# An antibody Fv at the charged face of ribosome-binding factor A

The starting design was an antibody Fv seated across helices and loops of ribosome-binding factor A from Planctomycetota. All structures and binding effects described here were computed, and experiments would be needed to confirm them.

Target: MSSRRLLKAAEAIREVVANAIVTEVRDPRVRDVTVIGVEVSPDMREAKVKVSVMGDETQKNLSLRGLQNSAGFLQSKIANRMDTRYTPKLRFEVDRGQENAMTVSEILARIQQEKEGATDDRDQNDSGEDATPHSND

Starting design: VH: EVQLVQSGAEVKKPGESLKISCKGSGYDIINSAIGWVRQMPGKGLEWMGLIRLVSSDTEYSPSFQGQVTISADKSITTAYLQWSSLKASDTAMYYCARENVDDPNVIDSWGQGTLVTVSS VL: DIVMTQTPLSSPVTLGQPASISCRSSQSLENEIDDNSLSWLQQRPGQPPRLLIYEGTNRFSGVPDRFSGSGAGTDFTLKISRVEAEDVGVYYCMQNKKNPITFGGGTKVEIK

Folding the sequences together gives this model.
């Protein structure tokens, strides 16, 4: 298995979908959605996009339907970005199990930070801009 | 480890139908895409199209769209190439080839070829 | 369609001497996901093609190290450092960046 190829594809899809949800998807059902992760099938035919949706089960189901309604638009943007033989078909899933674990993790991280007096581990603003890991579309 | 075994040579007349086969075996063959490649006598290679065995999703080269049918029987991991009406210009060697299941950029196995001769 | 132009058409080589085959594509074979989607195939007389090099430079399993691929973008080269009798045959470059998959016209390597 070429995990490097799949990781690059998953990151490209994640970036396109995350940006498009914020800036371009106009479906009103798509609200307060965060892309958690992307898994691409080894043959590059399918991509599972796991999302977090703030709200109750009704909002989660609405957002899922809105995302699926937007899949063709999102796939055209992914196709332009990836420039490959196959553009994966998107399948959206709402993460319902990980939300509790994330909340506990956030609480533990806050407690740890408060005990230690909130030490700053700063990165400089200009350090990561120079590297481009991919060719042009 | 992965093997593609094609059906035997065929001698046909123009206008006859024909279906040739490519049986795959080996690691995770059911998830493979099988492509068909034509080589006319003394000529180079031409990609005709492909099929995914598990789903029967098929794609054709524009040059062969409507001229051949690619199909599969996933229960026996076999892909087929079929003509409804052969022409003399269909005389060629036909190869099947497998895309690696983990990296479809790697076409890692080729069948032995099926010679099709179409003459009056 | 991506046009693959392969030179020379014929490469007669003295046994033990190097051979070099060039392939040019009508558009770049790079993208963000794949390193150069170019392969080199060998077809010995009377045999099916076999994979030698994938993604421009990677030798396939079981291929002798006298075969090497180089190049990027639109210009690619297959080299055989010391031609052996078993290397006689036709060599093809192949792109699978875009469907339809397309091949170079082939280079016949023969012992003179």
């Amino acid at each position: 298995m070429s995990s490097r190829r799949l990781l690059k594809a998953a990151e490209a899809i994640r970036e396109v979908v995350a940006n498009a949800i914020v800036t371009e998807v106009r479906d009103p059902r798509v609200r307060d959605v965060t892309v958690i992760g992307v898994e691409v099938s080894p043959d590059m035919r399918e991509a599972k996009v796991k999302v977090s949706v703030m709200g109750d089960e009704t909002q989660k189901n609405l957002s899922l339907r809105g995302l699926q309604n937007s899949a063709g638009f999102l796939q055209s943007k992914i196709a332009n970005r990836m420039d490959t033989r196959y553009t994966p078909k998107l399948r959206f899933e709402v993460d319902r199990g990980q939300e509790n674990a994330m909340t506990v993790s956030e609480i533990l991280a806050r407690i740890q930070q408060e005990k230690e007096g909130a030490t700053d581990d700063r990165d400089q603003n200009d350090s990561g801009e120079d590297a481009t890991p991919h060719s042009n579309d | 480890e992965v093997q593609l075994v094609q059906s035997g040579a065929e001698v046909k007349k123009p206008g006859e139908s024909l279906k040739i086969s490519c049986k795959g075996s080996g690691y995770d063959i059911i998830n493979s895409a099988i492509g068909w490649v034509r080589q006319m006598p003394g000529k180079g290679l031409e990609w005709m199209g492909l099929i995914r065995l598990v789903s029967s999703d098929t794609e054709y080269s524009p040059s062969f769209q409507g001229q051949v049918t690619i199909s599969a029987d996933k229960s026996i991991t076999t892909a087929y190439l079929q003509w409804s009406s052969l022409k003399a210009s269909d005389t060629a060697m036909y190869y099947c080839a497998r895309e690696n299941v983990d990296d479809p950029n790697v076409i890692d196995s080729w069948g032995q070829g099926t010679l099709v001769t179409v003459s009056s | 369609d991506i046009v693959m132009t392969q030179t020379p058409l014929s490469s007669p080589v003295t046994l033990g001497q190097p051979a070099s085959i060039s392939c040019r594509s009508s558009q770049s074979l790079e993208n963000e996901i794949d390193d150069n989607s170019l392969s080199w195939l060998q077809q010995r007389p009377g045999q099916p093609p076999r994979l030698l090099i994938y993604e421009g430079t990677n030798r396939f399993s079981g291929v002798p190290d006298r075969f090497s691929g180089s190049g990027a973008g639109t210009d690619f080269t297959l080299k055989i450092s010391r031609v052996e009798a078993e290397d006689v045959g036709v060599y093809y470059c192949m792109q699978n960046k875009k469907n339809p998959i397309t091949f170079g016209g082939g280079t016949k390597v023969e012992i003179k």

H: and L: mark the binder's heavy and light chains, numbered sequentially rather than by an antibody scheme. Unprefixed residues belong to the target.

The site was rich in arginines, and the binder met them with acids. L:Asp35 and L:Glu55 paired with Arg4, H:Asp103 and L:Asp34 with Arg5, L:Glu32 with Arg81, and H:Glu99 with Arg85. Basic binder residues faced Asp43 and Asp83, while L:Ile33 lay among Lys8, Ala9, Met82 and Thr84. This design served as the first lead.

## CDR-H2 and the light-chain contacts

H:Arg52Gln replaced an arginine that formed a salt bridge with Asp43 but also lay against the like-charged Arg45. The variant was predicted to perform on a par with the current lead and was set aside. Glutamine touched only Arg45, so the lost attraction and the relieved repulsion may have cancelled.

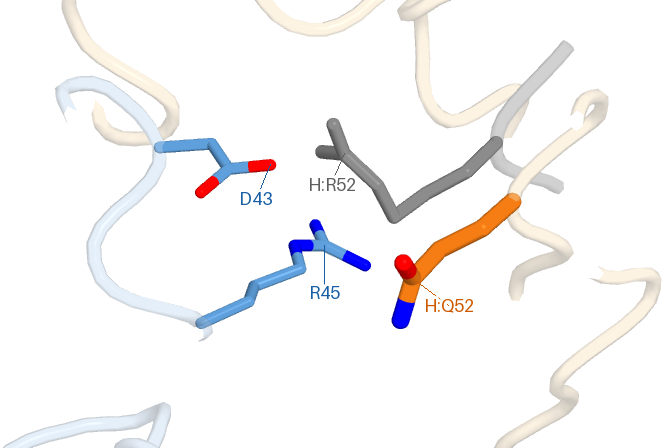
H:Arg52Gln beside Asp43 and Arg45, with the old side chain gray, the new one orange and target residues blue. In every panel, a dashed line is a polar contact in that particular model; some don't hold up in repeat predictions, and the text doesn't count them.

L:Asp34Lys/L:Ile101Pro changed a salt-bridge partner of Arg5 and an isoleucine resting on Arg85. Predicted affinity fell sharply, and the pair was dropped. The variant could not be placed reliably on the target. Lysine might repel Arg5 and proline might distort CDR-L3, but their effects could not be separated.

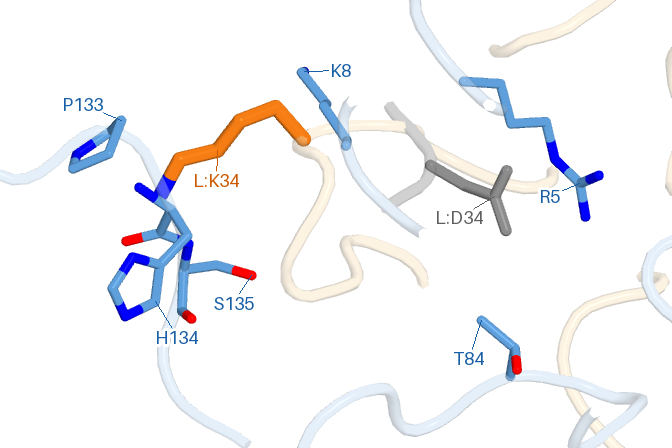
L:Asp34Lys overlaid on the earlier design's pose, with target residues including Arg5, Lys8 and Thr84.

L:Glu55Gln neutralized the CDR-L2 acid paired with Arg4. For modelled binding this was inconsequential, and the starting design remained the lead. Glutamine only grazed Arg5, and L:Ile33 gained contact with that arginine too. The bridge seemed dispensable, perhaps because L:Asp35 also paired with Arg4.

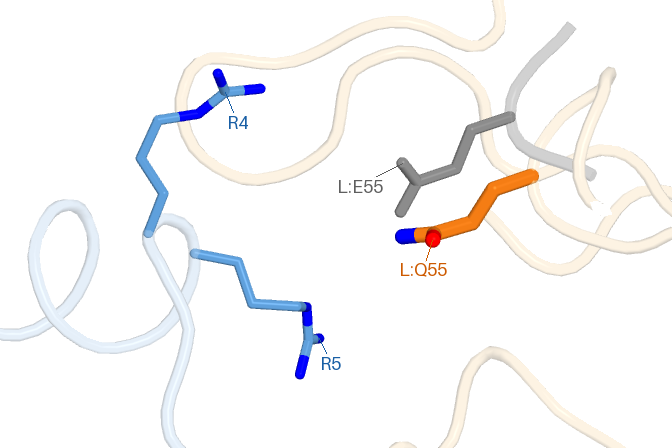
L:Glu55Gln near Arg4 and Arg5.

## The heavy-chain loops

H:Pro104Glu put an acid in place of a CDR-H3 proline lying against Arg5 and Asp43. The current lead was outperformed in predicted binding, and this variant replaced it. Glutamate held no stable contact, and the bridges from H:Asp103 to Arg5 and L:Asp35 to Arg4 disappeared. The contacts did not explain the gain, although a freer loop or extra negative charge near a basic surface might.

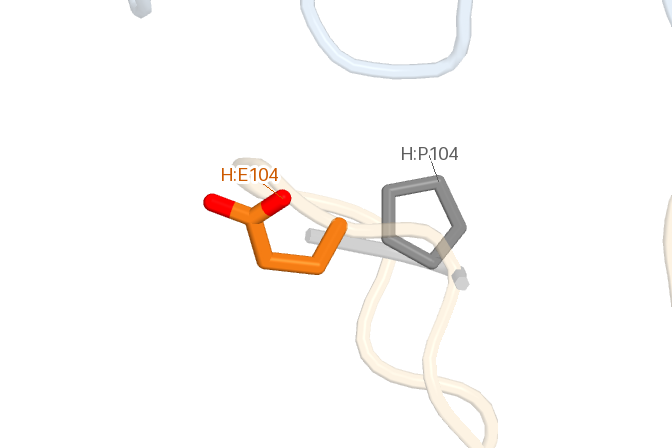
H:Pro104Glu, with the earlier binder overlaid on the variant's pose.

H:Arg52Leu removed the CDR-H2 arginine, which now bridged to Asp43 and leaned on Arg45 and Tyr86. Computed engagement of the target stayed about the same, so arginine was retained. Leucine touched Arg45, as did H:Asp57, while H:Glu59 gained a bridge to it and H:Ile30 reached Pro42. These contacts may have offset the lost Asp43 pairing.

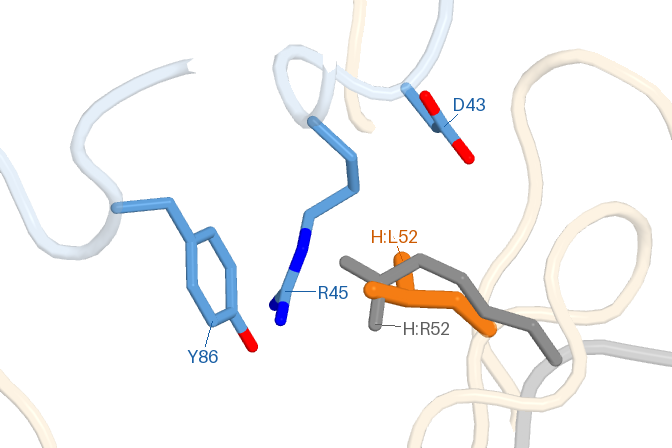
H:Arg52Leu with Asp43, Arg45 and Tyr86.

H:Ile30Thr/H:Val101Tyr altered a CDR-H1 residue without a lasting contact and a CDR-H3 valine touching Asp43. This form was predicted to bind about as well as the current lead and was not kept. Tyrosine spanned Pro42 and Asp43, H:Asn31 met Pro42 and L:Ile33 met Arg5, while threonine found no partner. Any benefit of the added packing was apparently small or offset.

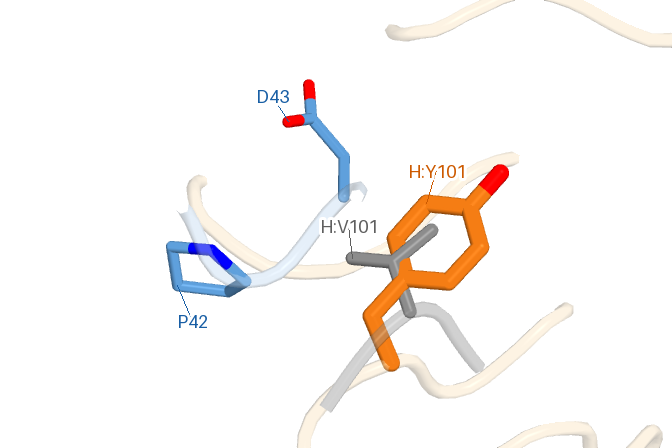
H:Val101Tyr beside Pro42 and Asp43.

H:Asp103Trp enlarged a CDR-H3 residue that brushed Ser3, Arg4 and Arg5. It weakened predicted affinity and was rejected. Tryptophan only skimmed Ser3, although H:Glu59 gained a bridge to Arg45. The bulky ring probably found nowhere to bury itself along this polar stretch.

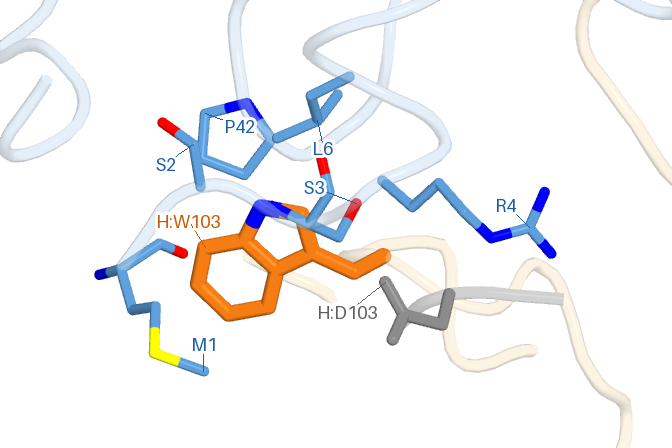
H:Asp103Trp with target residues including Ser2, Ser3, Arg4 and Leu6.

## CDR-L1 and the CDR3 loops

L:Asp35Gly removed a CDR-L1 side chain that by now only grazed Arg4. It was beneficial for computed binding and joined H:Pro104Glu in the current lead. Glycine made no persistent contact, but L:Glu55 bridged to Arg4 and H:Glu59 hydrogen-bonded to Tyr86, while L:Lys98 released Asp83. The benefit was probably indirect, with a more flexible loop letting the interface settle differently.

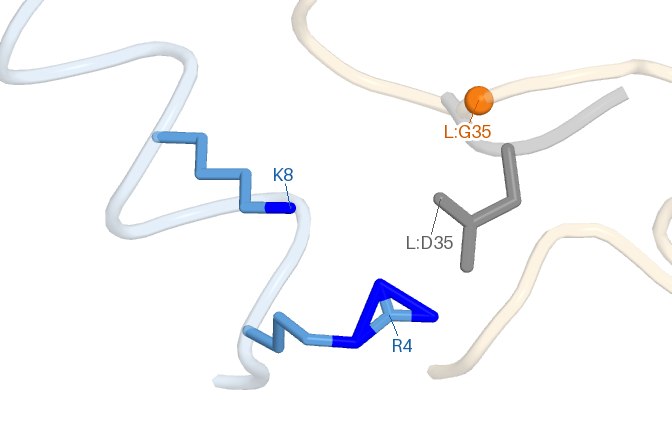
L:Asp35Gly near Arg4 and Lys8.

H:Asp103Ser replaced an aspartate that had no regular partner in this lead. The variant matched the current lead in predicted binding and was not adopted. Serine lightly touched Ser3 and Arg5. Its tolerance suggested that tryptophan had suffered more from bulk than from lost charge, though the two were tried in different leads.

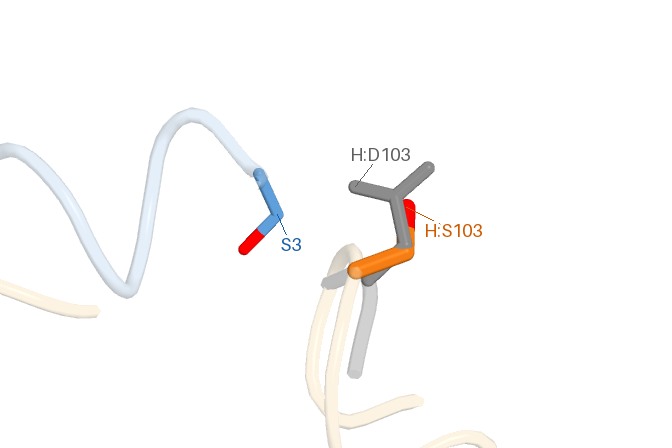
H:Asp103Ser beside Ser3.

L:Glu32Ile exchanged the CDR-L1 glutamate that lay along Arg81 and formed a salt bridge with it. Modelled engagement waned, so glutamate stayed. Isoleucine still rested on Arg81 but could not pair with its charge, and H:Val101 lost contact with Asp43. Packing alone seemed insufficient at this helical arginine.

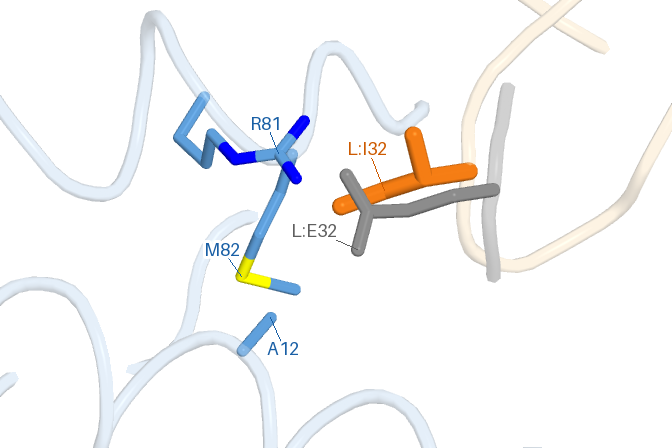
L:Glu32Ile with Ala12, Arg81 and Met82.

H:Asn105Lys placed a positive charge at a CDR-H3 position touching Arg5. In predicted binding it performed level with the current lead, which was retained. Lysine held no contact, and the bridge from L:Glu55 to Arg4 was lost, again suggesting that this pairing mattered little.

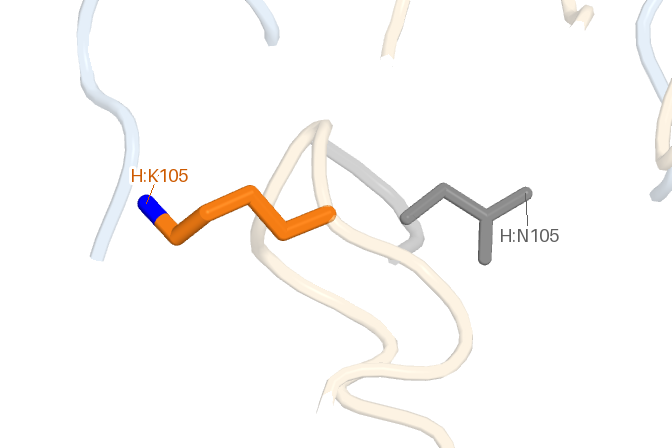
H:Asn105Lys, with the earlier binder superimposed on the variant's pose.

L:Ile33Leu moved a branch on the side chain nestled among Lys8, Ala9, Met82 and Thr84. It lowered computed affinity and was discarded. Leucine kept those neighbors and added Arg5, and L:Lys98 regained its bridge to Asp83. However, L:Asn31 shifted to Thr84 and lost its hydrogen bond to the Asp83 backbone. The altered shape may have nudged CDR-L1 out of place.

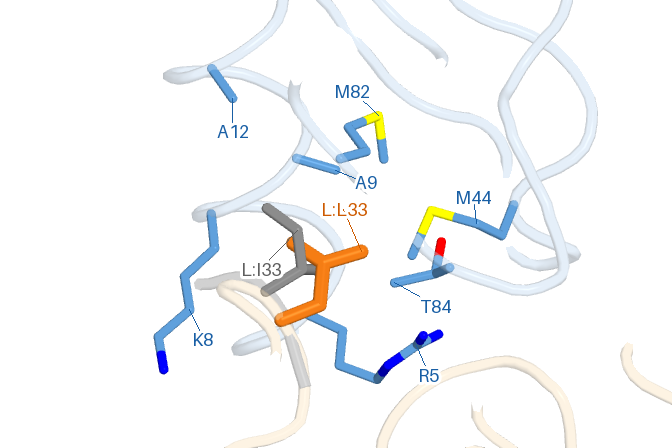
L:Ile33Leu among target residues including Arg5, Lys8, Ala9, Met82 and Thr84.

L:Glu30Tyr replaced a CDR-L1 acid in glancing contact with Asp83. This benefited predicted binding and was carried forward. Tyrosine touched Asp83 just as lightly, but H:Asp57 bridged to Arg45, and hydrogen bonds formed from H:Asp102 to Ser3 and from H:Asp103 to the Arg4 backbone. Relief of repulsion from Asp83 may have contributed.

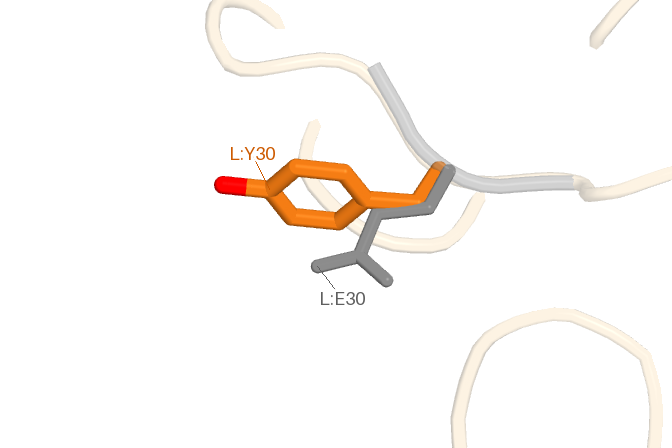
L:Glu30Tyr, with the earlier binder placed on the variant's pose.

H:Val101Tyr/H:Val106Thr changed two CDR-H3 valines, the first hydrogen-bonded through its backbone to Arg5 and the second without a stable contact. The current lead was surpassed in modelled binding, and both substitutions were kept. Tyrosine preserved the backbone bond, leaned on Asp43 and hydrogen-bonded to Arg45, while threonine remained unengaged. H:Arg52 bridged to Asp43, H:Asn31 reached Pro42, H:Glu59 took over from H:Asp57 at Arg45, and L:Asn99 lost a hydrogen bond to Tyr86. A ring bearing a hydroxyl plausibly suited this charged loop, but tyrosine had brought no gain alongside H:Ile30Thr, so neither substitution could be credited alone.

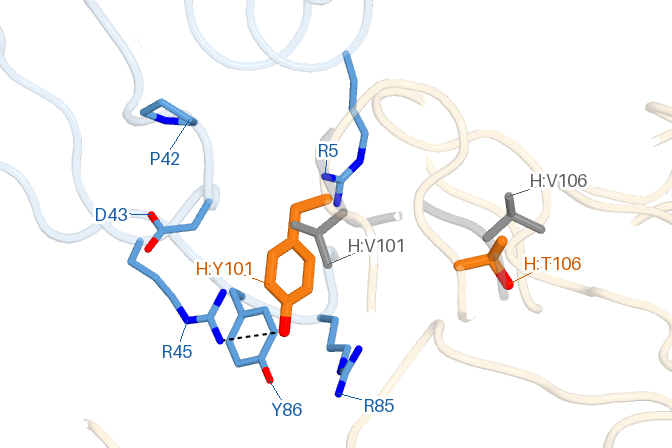
H:Val101Tyr/H:Val106Thr with Arg5, Pro42, Asp43, Arg45, Arg85 and Tyr86.

L:Ile33Leu/L:Asn96Leu changed the isoleucine contacting Lys8, Ala9, Met82 and Thr84, together with a CDR-L3 asparagine that grazed Arg85. Predicted engagement waned steeply, and the pair was rejected. L:Leu33 kept only Ala9 and Thr84, and L:Leu96 still just brushed Arg85. Despite contacts gained at Tyr86 and Asp83, the heavy chain lost bridges to Asp43 and Arg45. Poorer fit at L:33 probably contributed, but the share due to L:Asn96Leu was unresolved.

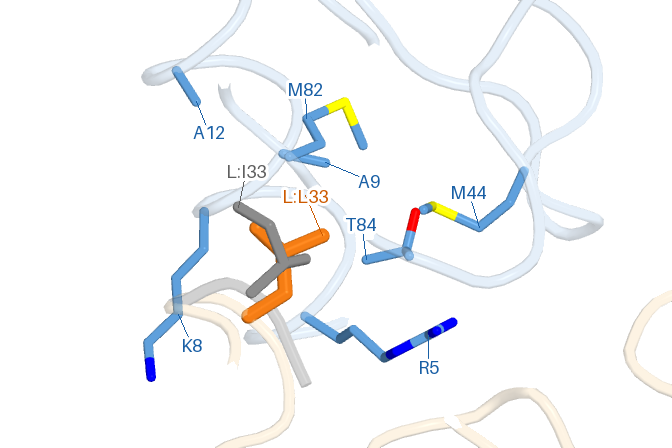
L:Ile33Leu with target residues including Lys8, Ala9, Met82 and Thr84.

## The whole interface

The best design carried H:Val101Tyr/H:Pro104Glu/H:Val106Thr/L:Glu30Tyr/L:Asp35Gly. It was predicted to bind far better than the start, with a confidently modelled interface.

Final design: VH: EVQLVQSGAEVKKPGESLKISCKGSGYDIINSAIGWVRQMPGKGLEWMGLIRLVSSDTEYSPSFQGQVTISADKSITTAYLQWSSLKASDTAMYYCARENYDDENTIDSWGQGTLVTVSS VL: DIVMTQTPLSSPVTLGQPASISCRSSQSLYNEIDGNSLSWLQQRPGQPPRLLIYEGTNRFSGVPDRFSGSGAGTDFTLKISRVEAEDVGVYYCMQNKKNPITFGGGTKVEIK

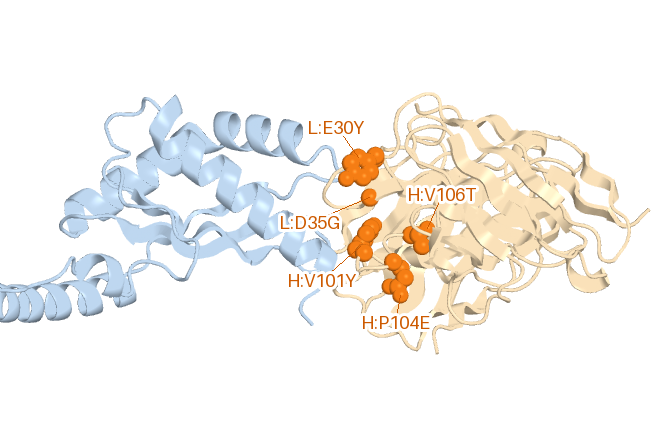
The final complex, with the target pale blue, the binder pale orange and side chains that differ from the start as orange spheres.

The predictions favored a closely fitted CDR-L1, with a β-branched isoleucine at L:33 and an acid at L:32 facing Arg81. The final interface also rested on L:Asp34 at Arg5, H:Glu59 at Arg45, H:Glu99 at Arg85, and L:Asn31 and L:Lys97 at Asp83, though none was varied alone. In CDR-H3, they favored a small polar residue at H:103 and tyrosine at H:101 together with threonine at H:106. Glutamate at H:104, glycine at L:35 and tyrosine at L:30 were preferred despite little direct contact, while H:52, H:105 and L:55 tolerated the substitutions tried.

The predictions argued against leucine at L:33, alone or with L:Asn96Leu, a hydrophobic replacement for L:Glu32, a bulky ring at H:103, and charge reversal at L:34 combined with proline at L:101.